Target, profilin from a flowering plant: MSWQAYVDDQLMGSGYLSAAAITGHDGGLRAKSSTFPEEIKAIMDGFTEPGLLYQNGVPLGGTKYLVVEATSASIYGKKGAGGIIIRKTVNTIIIGIYNENVSPGNSAMVVEKLGDYLEENGY

Starting design, a 64-residue minibinder: MLLKVEKRKNYIRFYYRDKDGEVQTLPFYAENGKFTPSELRLAFRIASFFIGVPIEPEIEEEEQ

The two are predicted to dock like this:
Amino acid sequence: MSWQAYVDDQLMGSGYLSAAAITGHDGGLRAKSSTFPEEIKAIMDGFTEPGLLYQNGVPLGGTKYLVVEATSASIYGKKGAGGIIIRKTVNTIIIGIYNENVSPGNSAMVVEKLGDYLEENGY
Amino acid sequence: MLLKVEKRKNYIRFYYRDKDGEVQTLPFYAENGKFTPSELRLAFRIASFFIGVPIEPEIEEEEQ
């Protein structure tokens, strides 16, 4: 399955995300939904220095998400009833954005399931 | 602070008090009418992350 198929079918096709992307650890884009904002650089910095995310939020697409929790593997942010789920694997970063029409729990499940699958397969 | 876990065949809902003292809910809905054991473990992992406290699942393999 291609990177674009993961984004289109597993992430966006779930119905729990309004935008999604997969990048490498350097922020290099492997695939994104058409709805996903262009800039991603600050996300990788947050995994290296989580304090910056708590201080500044997660900036993406002209929006700033307030950090709910961040670890070395996952960052969850919120803006109103929507939010962002970011999962880091050995070689990738999976990013999902959800809106107020879906449960944040199911949105996080979609992202984390793909992350667990990729990591189990060496990615 | 975790307040309550409502567990049913086709959904699980966590009730908790957030940092502002407001009661919040975090529901998870099963896609195929029920959760697998691995899906339940994942839901508890995610809920622990959202709520900020450890939540231990009570999950048996598909024997019960």

The site centred on a helical stretch of profilin that included Pro104, Gly105, Ala108, Met109, Glu112, Lys113 and Asp116, beside strands bearing Glu69, Ser74 and Tyr76. The binder met it with its third strand, at residues 26 to 29, and its first helix, at residues 39 to 50. All structures and binding effects described here were inferred by computation, not observed in experiments.

## Step 1: positions 29, 39 and 49

Introduced together into the starting design, p.Tyr29Leu, p.Glu39Gln and p.Phe49Tyr were predicted to be neutral for binding. On the strand, Leu29 kept the backbone hydrogen bond to profilin's Asn106 but lost the packing against Ser103. On the helix, uncharged Gln39 gave up the salt bridge to the target's Lys113, while Tyr49 touched only Glu69 and Tyr76, losing Ala70, Thr71 and Ser74. These contacts seemed dispensable, although opposing effects could have cancelled. The starting design remained the current lead.

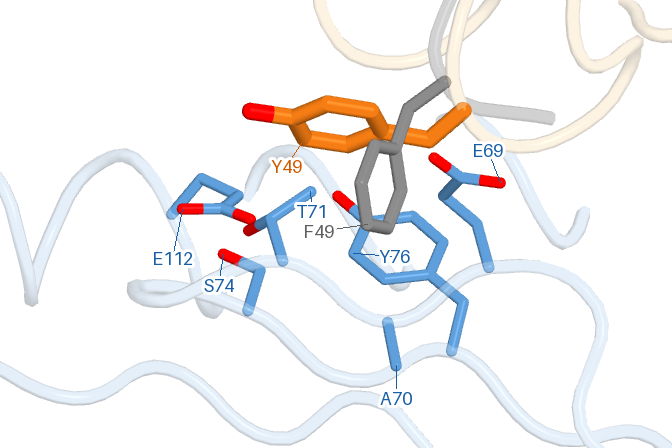
The p.Phe49Tyr mutation, with the old side chain in gray, the new one in orange and target residues including Glu69 and Tyr76 in blue. Dashes in these pictures mark polar contacts in a single prediction; the description keeps to bonds found in a majority of the models.

## Step 2: positions 27, 29 and 45

For p.Pro27Tyr, p.Tyr29His and p.Arg45Asn, the prediction was essentially no change in binding. Both strand positions kept their backbone hydrogen bonds, to profilin's Ser103 and Asn106. In the helix, Arg45 had formed salt bridges with the target's Glu112 and Asp116, whereas the shorter Asn45 made no lasting contact. Arginine had also lain near profilin's positive Arg87, so relief of that repulsion may have offset the loss. The mutations were not retained.

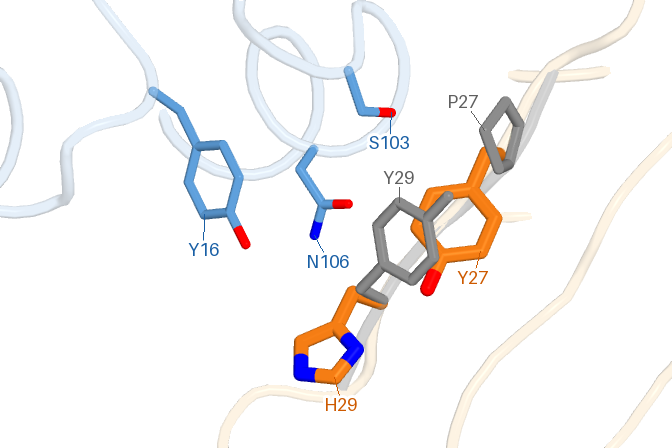
The p.Pro27Tyr and p.Tyr29His mutations beside target residues Tyr16, Ser103 and Asn106.

## Step 3: positions 46 and 51

Carrying p.Ile46Val and p.Ile51Val, the binder was expected to attach more firmly. Each mutation removed one carbon from a helix side chain. Val46 still packed against profilin's Ala108 and Met109 but no longer reached Glu112, and position 51 had no steady target contact either way. Binder Ala43 gained contact with Met109, while Glu39 lost its salt bridge and Leu42 lost contact with the target's Glu112. The helix may have settled more comfortably over Met109, but neither mutation could be credited alone. This variant became the current lead.

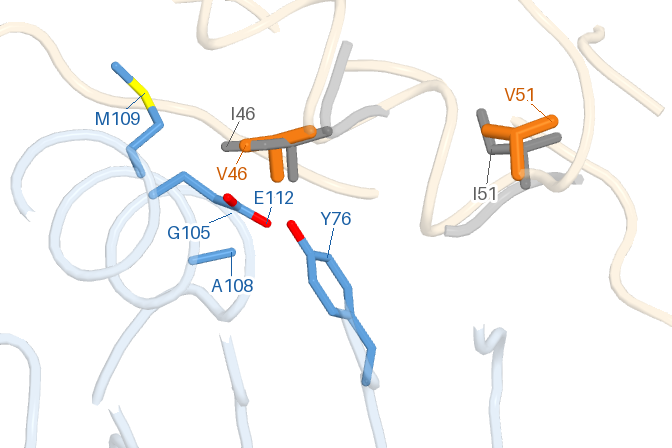
The p.Ile46Val and p.Ile51Val mutations, with target residues including Ala108, Met109 and Glu112.

## Step 4: position 54

Benchmarked against the current lead, the p.Pro54Glu variant ranked about equally for predicted binding. Neither proline nor glutamate at this loop position made sustained contact with profilin, which probably explained why the added charge mattered so little. The lead kept Pro54.

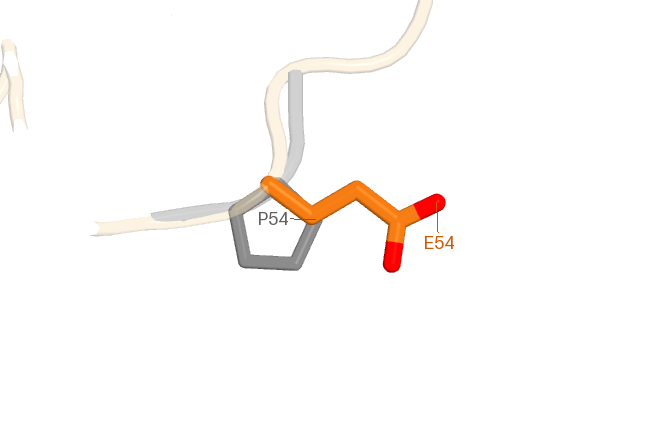
The p.Pro54Glu mutation, with no target residue near enough to be drawn.

## Step 5: position 27

The main point about p.Pro27Val was that it left the modelled interaction about as strong as before. Valine suits a strand, and it preserved the hydrogen bond to profilin's Ser103, which came from the binder's backbone and so needed no particular side chain. A salt bridge appeared between binder Glu31 and target Lys113 without evident benefit. The mutation was set aside.

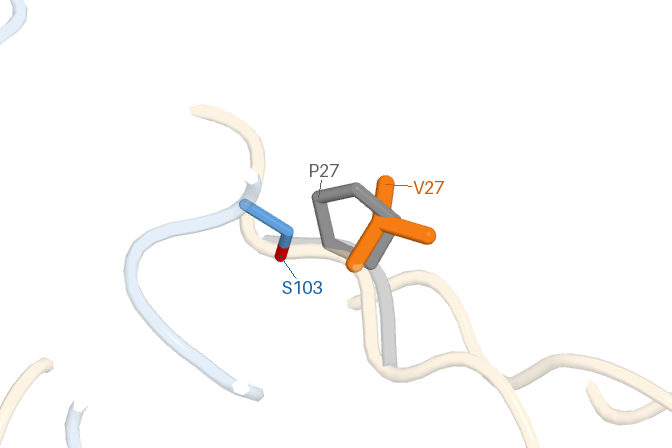
The p.Pro27Val mutation next to target Ser103.

## Step 6: position 49

It seemed that p.Phe49Met left the predicted affinity higher. The phenylalanine on the helix had rested against profilin's Glu69, Ala70, Thr71, Ser74 and Tyr76, and methionine retained all but Ala70. A flexible, nonpolar chain may have followed this partly polar surface better than a rigid ring, whether phenylalanine or the earlier tyrosine. As the only mutation in this step, it could be credited with the gain, and it joined the current lead.

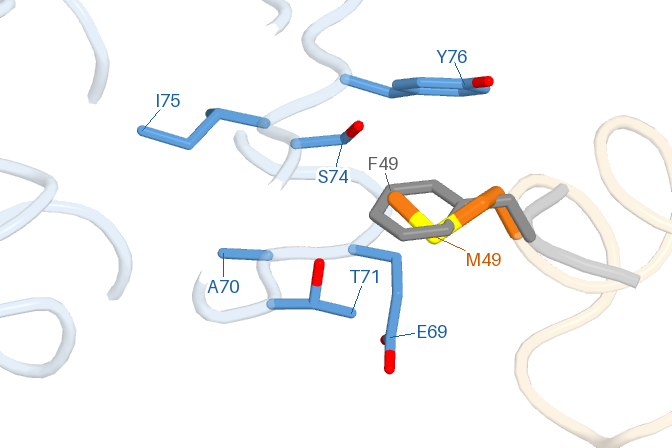
The p.Phe49Met mutation among target residues including Glu69, Thr71, Ser74 and Tyr76.

## Step 7: position 26

Introduced into the current lead, p.Leu26Glu was a setback for predicted binding. Leucine on the third strand had covered profilin's Pro104 and Gly105, but glutamate touched only Pro104. Neither target residue offers a charged partner, so the carboxylate probably paid a price for shedding water. New contacts elsewhere, including binder Val46 against Gly105, did not compensate, and Leu26 stayed.

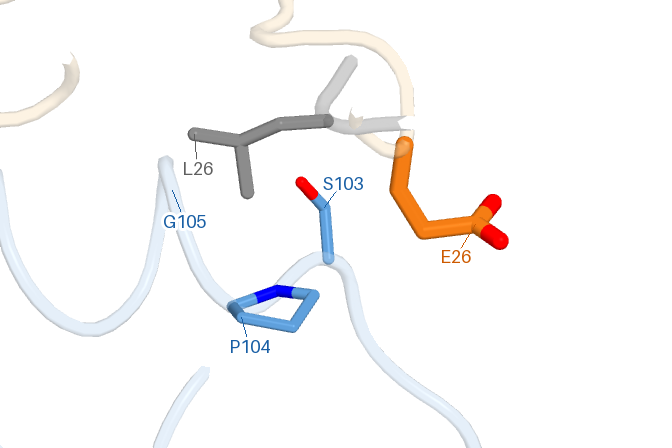
The p.Leu26Glu mutation beside target Ser103, Pro104 and Gly105.

## Step 8: positions 25 and 43

With p.Thr25Ile and p.Ala43Val, the calculations indicated no appreciable change in binding. Strand position 25 stayed clear of the target. On the helix, valine packed against profilin's Met109 just as alanine had, so its extra bulk appeared to fit without finding a new partner. The current lead was unchanged.

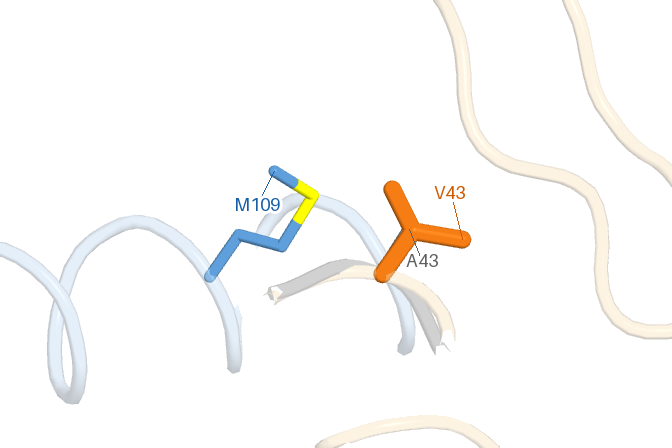
The p.Ala43Val mutation next to target Met109.

## Step 9: positions 45 and 50

Carrying p.Arg45Phe and p.Phe50Leu in its helix, the binder was predicted to attach less firmly. Phe45 only grazed profilin's Tyr76 and Glu112, and it could not replace the arginine's salt bridges. Phe50 had by then spanned the target's Tyr76, Pro104 and Ala108, but leucine fell short of Ala108. Binder Leu26 and Ala43 also lost contact with target Gly105 and Met109, respectively. Since removing Arg45 had been tolerated in step 2, the smaller residue at 50 was a plausible cause, though the ring at 45 may have contributed. Both mutations were discarded.

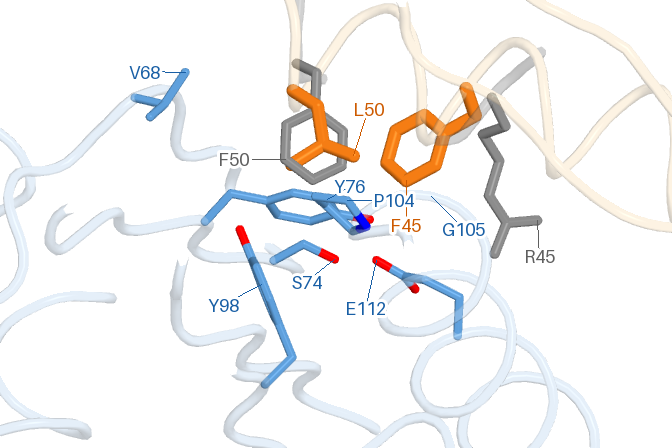
The p.Phe50Leu and p.Arg45Phe mutations, with target residues including Tyr76, Pro104 and Glu112.

## Step 10: positions 23, 43 and 62

Compared with the current lead, the variant bearing p.Val23Pro, p.Ala43Val and p.Glu62Leu ranked higher for predicted binding. Val43 again packed against profilin's Met109, while strand position 23 and loop position 62 had no steady target contact before or after. The contacts did not explain the gain. Val43 had shown no benefit in step 8, which hinted at an indirect effect of the other mutations or of the combination. All three were carried forward.

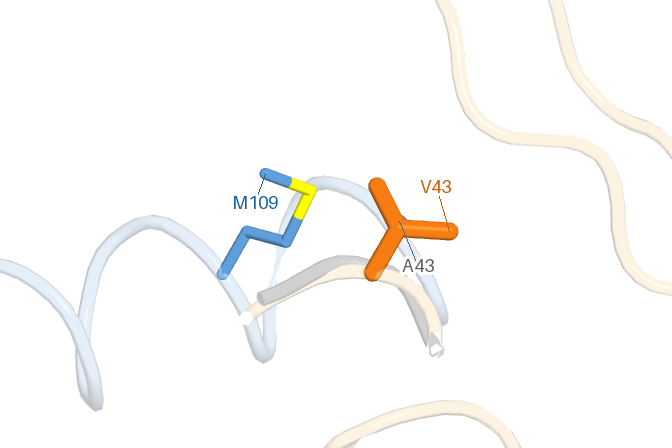
The p.Ala43Val mutation, shown with target Met109.

## Step 11: positions 27, 28 and 39

The notable feature of p.Pro27Leu, p.Phe28Tyr and p.Glu39Met was that together they greatly weakened the modelled interaction. Leu27 kept the backbone bond to profilin's Ser103, and Tyr28, like phenylalanine, lay against Gly105 and Met109. Met39 merely brushed the target's Met109 and lost the salt bridge to Lys113, which had returned in the current lead. Earlier variants had tolerated changes at 27 and the loss of that bridge, so suspicion fell on placing the tyrosine hydroxyl near a nonpolar patch. No variant isolated it, and the set was dropped.

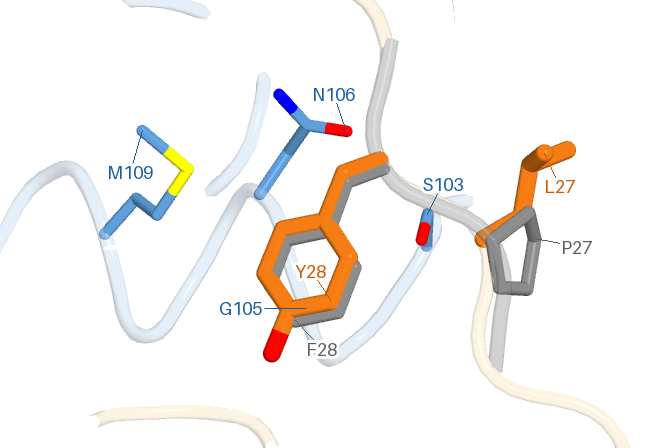
The p.Phe28Tyr and p.Pro27Leu mutations beside target Ser103, Gly105, Asn106 and Met109.

## Step 12: positions 11 and 61

It appeared that p.Tyr11Val and p.Glu61Pro left the computed affinity roughly where it had been. Position 11, in the second strand, and position 61, in a loop, had no persistent contact with profilin in either form. Binder Tyr29 gained packing against target Asn106, and binder Glu31 paired with Lys113, to no clear advantage. Neither mutation was kept.

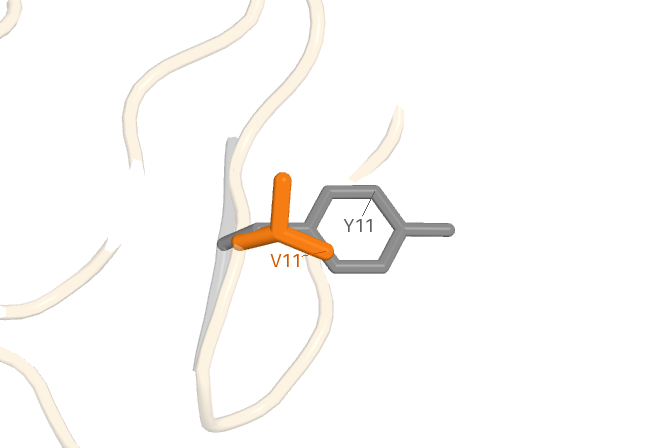
The p.Tyr11Val mutation, too far from the target for any of its residues to be drawn.

## Step 13: positions 45, 49 and 50

Introduced into the helix, p.Arg45Trp, p.Met49Lys and p.Phe50Leu were a severe setback for predicted binding. Trp45 traded salt bridges for packing against profilin's Tyr76 and Glu112. Lys49 touched Glu69 without forming a salt bridge and abandoned Thr71, Ser74 and Tyr76, while Leu50 again missed Ala108. Binder Leu26 and Val46 lost contacts too, and binder Lys19 lost a hydrogen bond that the lead made to the backbone of target Val68. Poorer nonpolar coverage around Tyr76 was a likely explanation, but the blame could not be divided. The current lead stood.

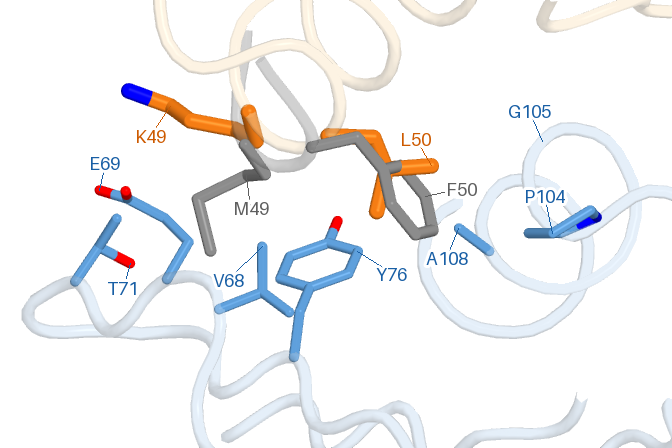
The p.Phe50Leu and p.Met49Lys mutations, with target residues including Glu69, Tyr76, Pro104 and Ala108.

## Step 14: positions 28 and 42

For p.Phe28Met and p.Leu42Tyr, the forecast was much the same binding. Met28 preserved the strand's nonpolar packing against profilin's Gly105 and Met109. On the helix, Tyr42 kept leucine's contacts with target Met109 and Lys113, added Glu112, and hydrogen-bonded to Asp116, while binder Val43 lost contact with Met109. The new bond may have done little more than replace bonds to water. The pair was not adopted.

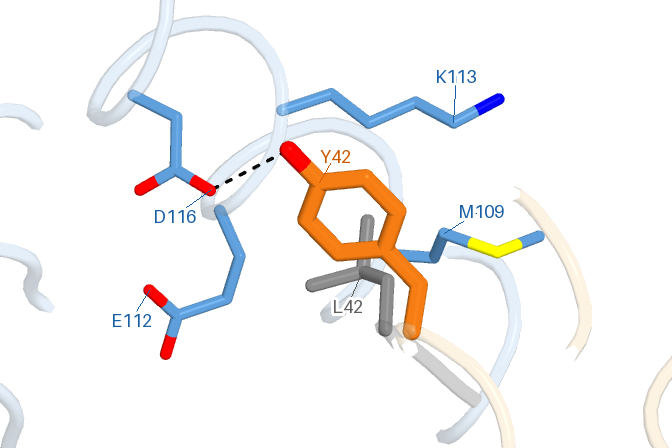
The p.Leu42Tyr mutation beside target Met109, Glu112, Lys113 and Asp116.

## Step 15: positions 19 and 42

Carrying p.Lys19Ile and p.Leu42Glu, the binder was expected to attach far less firmly. In the loop, isoleucine could not reproduce lysine's hydrogen bond to the backbone of profilin's Val68. Glu42 still touched the target's Met109 but lost Lys113 and brought a negative charge close to Asp116. Repulsion would fit with the tolerance of uncharged tyrosine here, although the lost hydrogen bond may also have mattered. The lead retained Lys19 and Leu42.

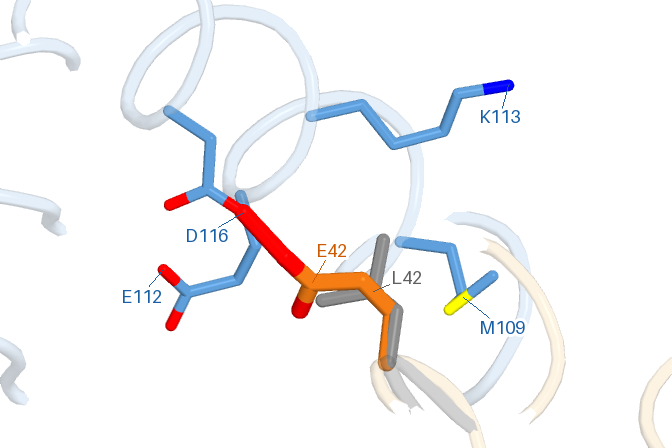
The p.Leu42Glu mutation, with target Met109, Glu112, Lys113 and Asp116.

## Step 16: position 39

Set against the current lead, the p.Glu39Asp variant ranked about level for predicted binding. The shorter acid maintained the helix's salt bridge to profilin's Lys113 and also touched Met109. With the charge pairing conserved, side-chain length seemed unimportant, and Glu39 was left in place.

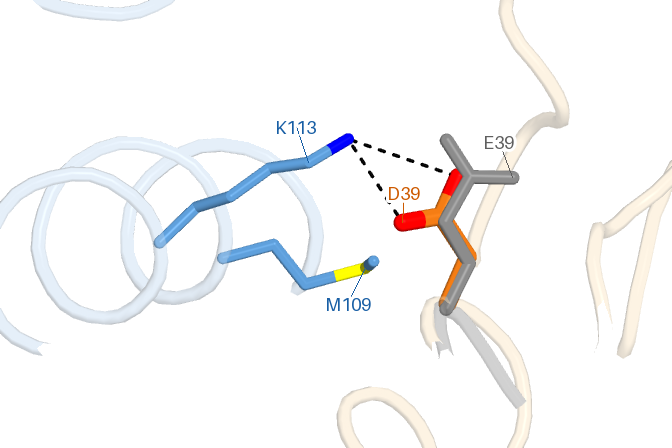
The p.Glu39Asp mutation near target Met109 and Lys113.

## Step 17: position 29

The essential point about p.Tyr29Asp was that it scarcely altered the modelled strength of the interaction. Aspartate kept the strand's backbone bond to profilin's Asn106 and added another hydrogen bond to that residue. It gave up packing against target Ser103, which binder Pro27 took over, and binder Val46 lost contact with Met109. As with leucine and histidine, the preserved backbone bond may have mattered more than the side chain. The mutation was not carried forward.

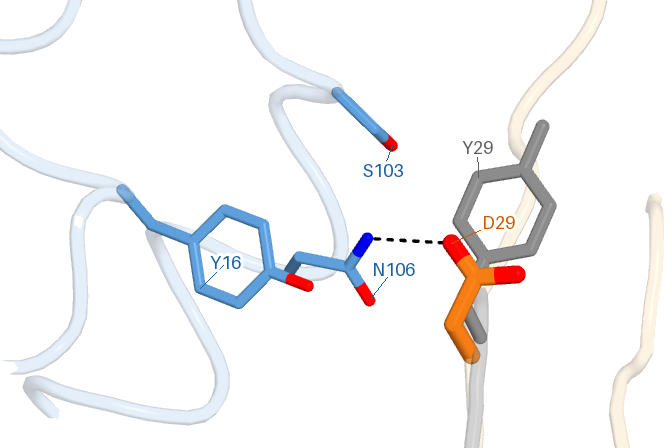
The p.Tyr29Asp mutation beside target Tyr16, Ser103 and Asn106.

## The final design and the target's preferences

The best design was the lead from step 10: MLLKVEKRKNYIRFYYRDKDGEPQTLPFYAENGKFTPSELRLVFRVASMFVGVPIEPEIEELEQ

It carried p.Val23Pro, p.Ala43Val, p.Ile46Val, p.Phe49Met, p.Ile51Val and p.Glu62Leu. Its predicted binding was far better than that of the starting design, and its interface was modelled with confidence.

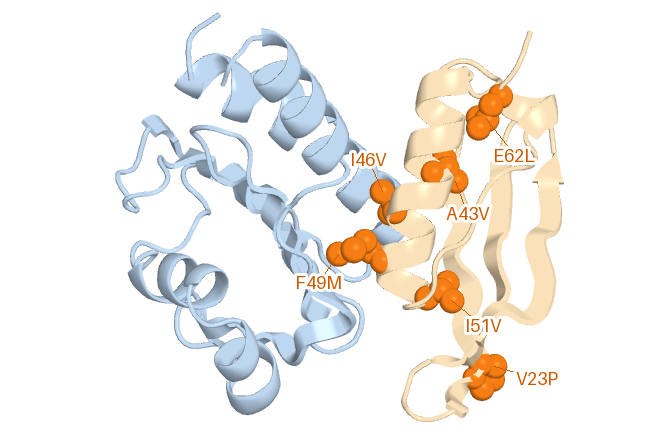
The whole final complex, with profilin in pale blue, the binder in pale orange and side chains that differ from the start as orange spheres.

The predictions favored nonpolar coverage of profilin's surface from Tyr76 across Pro104, Gly105 and Ala108 to Met109. On the binder's strand, this meant leucine at 26 and phenylalanine or perhaps methionine at 28. On its helix, it meant an uncharged residue at 42, small nonpolar residues at 43 and 46, flexible methionine at 49 and phenylalanine at 50. Binder positions 27 and 29 supplied backbone hydrogen bonds and accepted varied side chains. Salt bridges from 39 and 45 appeared optional, while Lys19 seemed worth preserving for its bond to the target's Val68.

The clearest feature to avoid was an acid at binder position 26. The predictions also disfavored combinations containing glutamate at 42, lysine at 49, tyrosine at 28, or leucine at 50 with an aromatic residue at 45, although none of these was tested alone.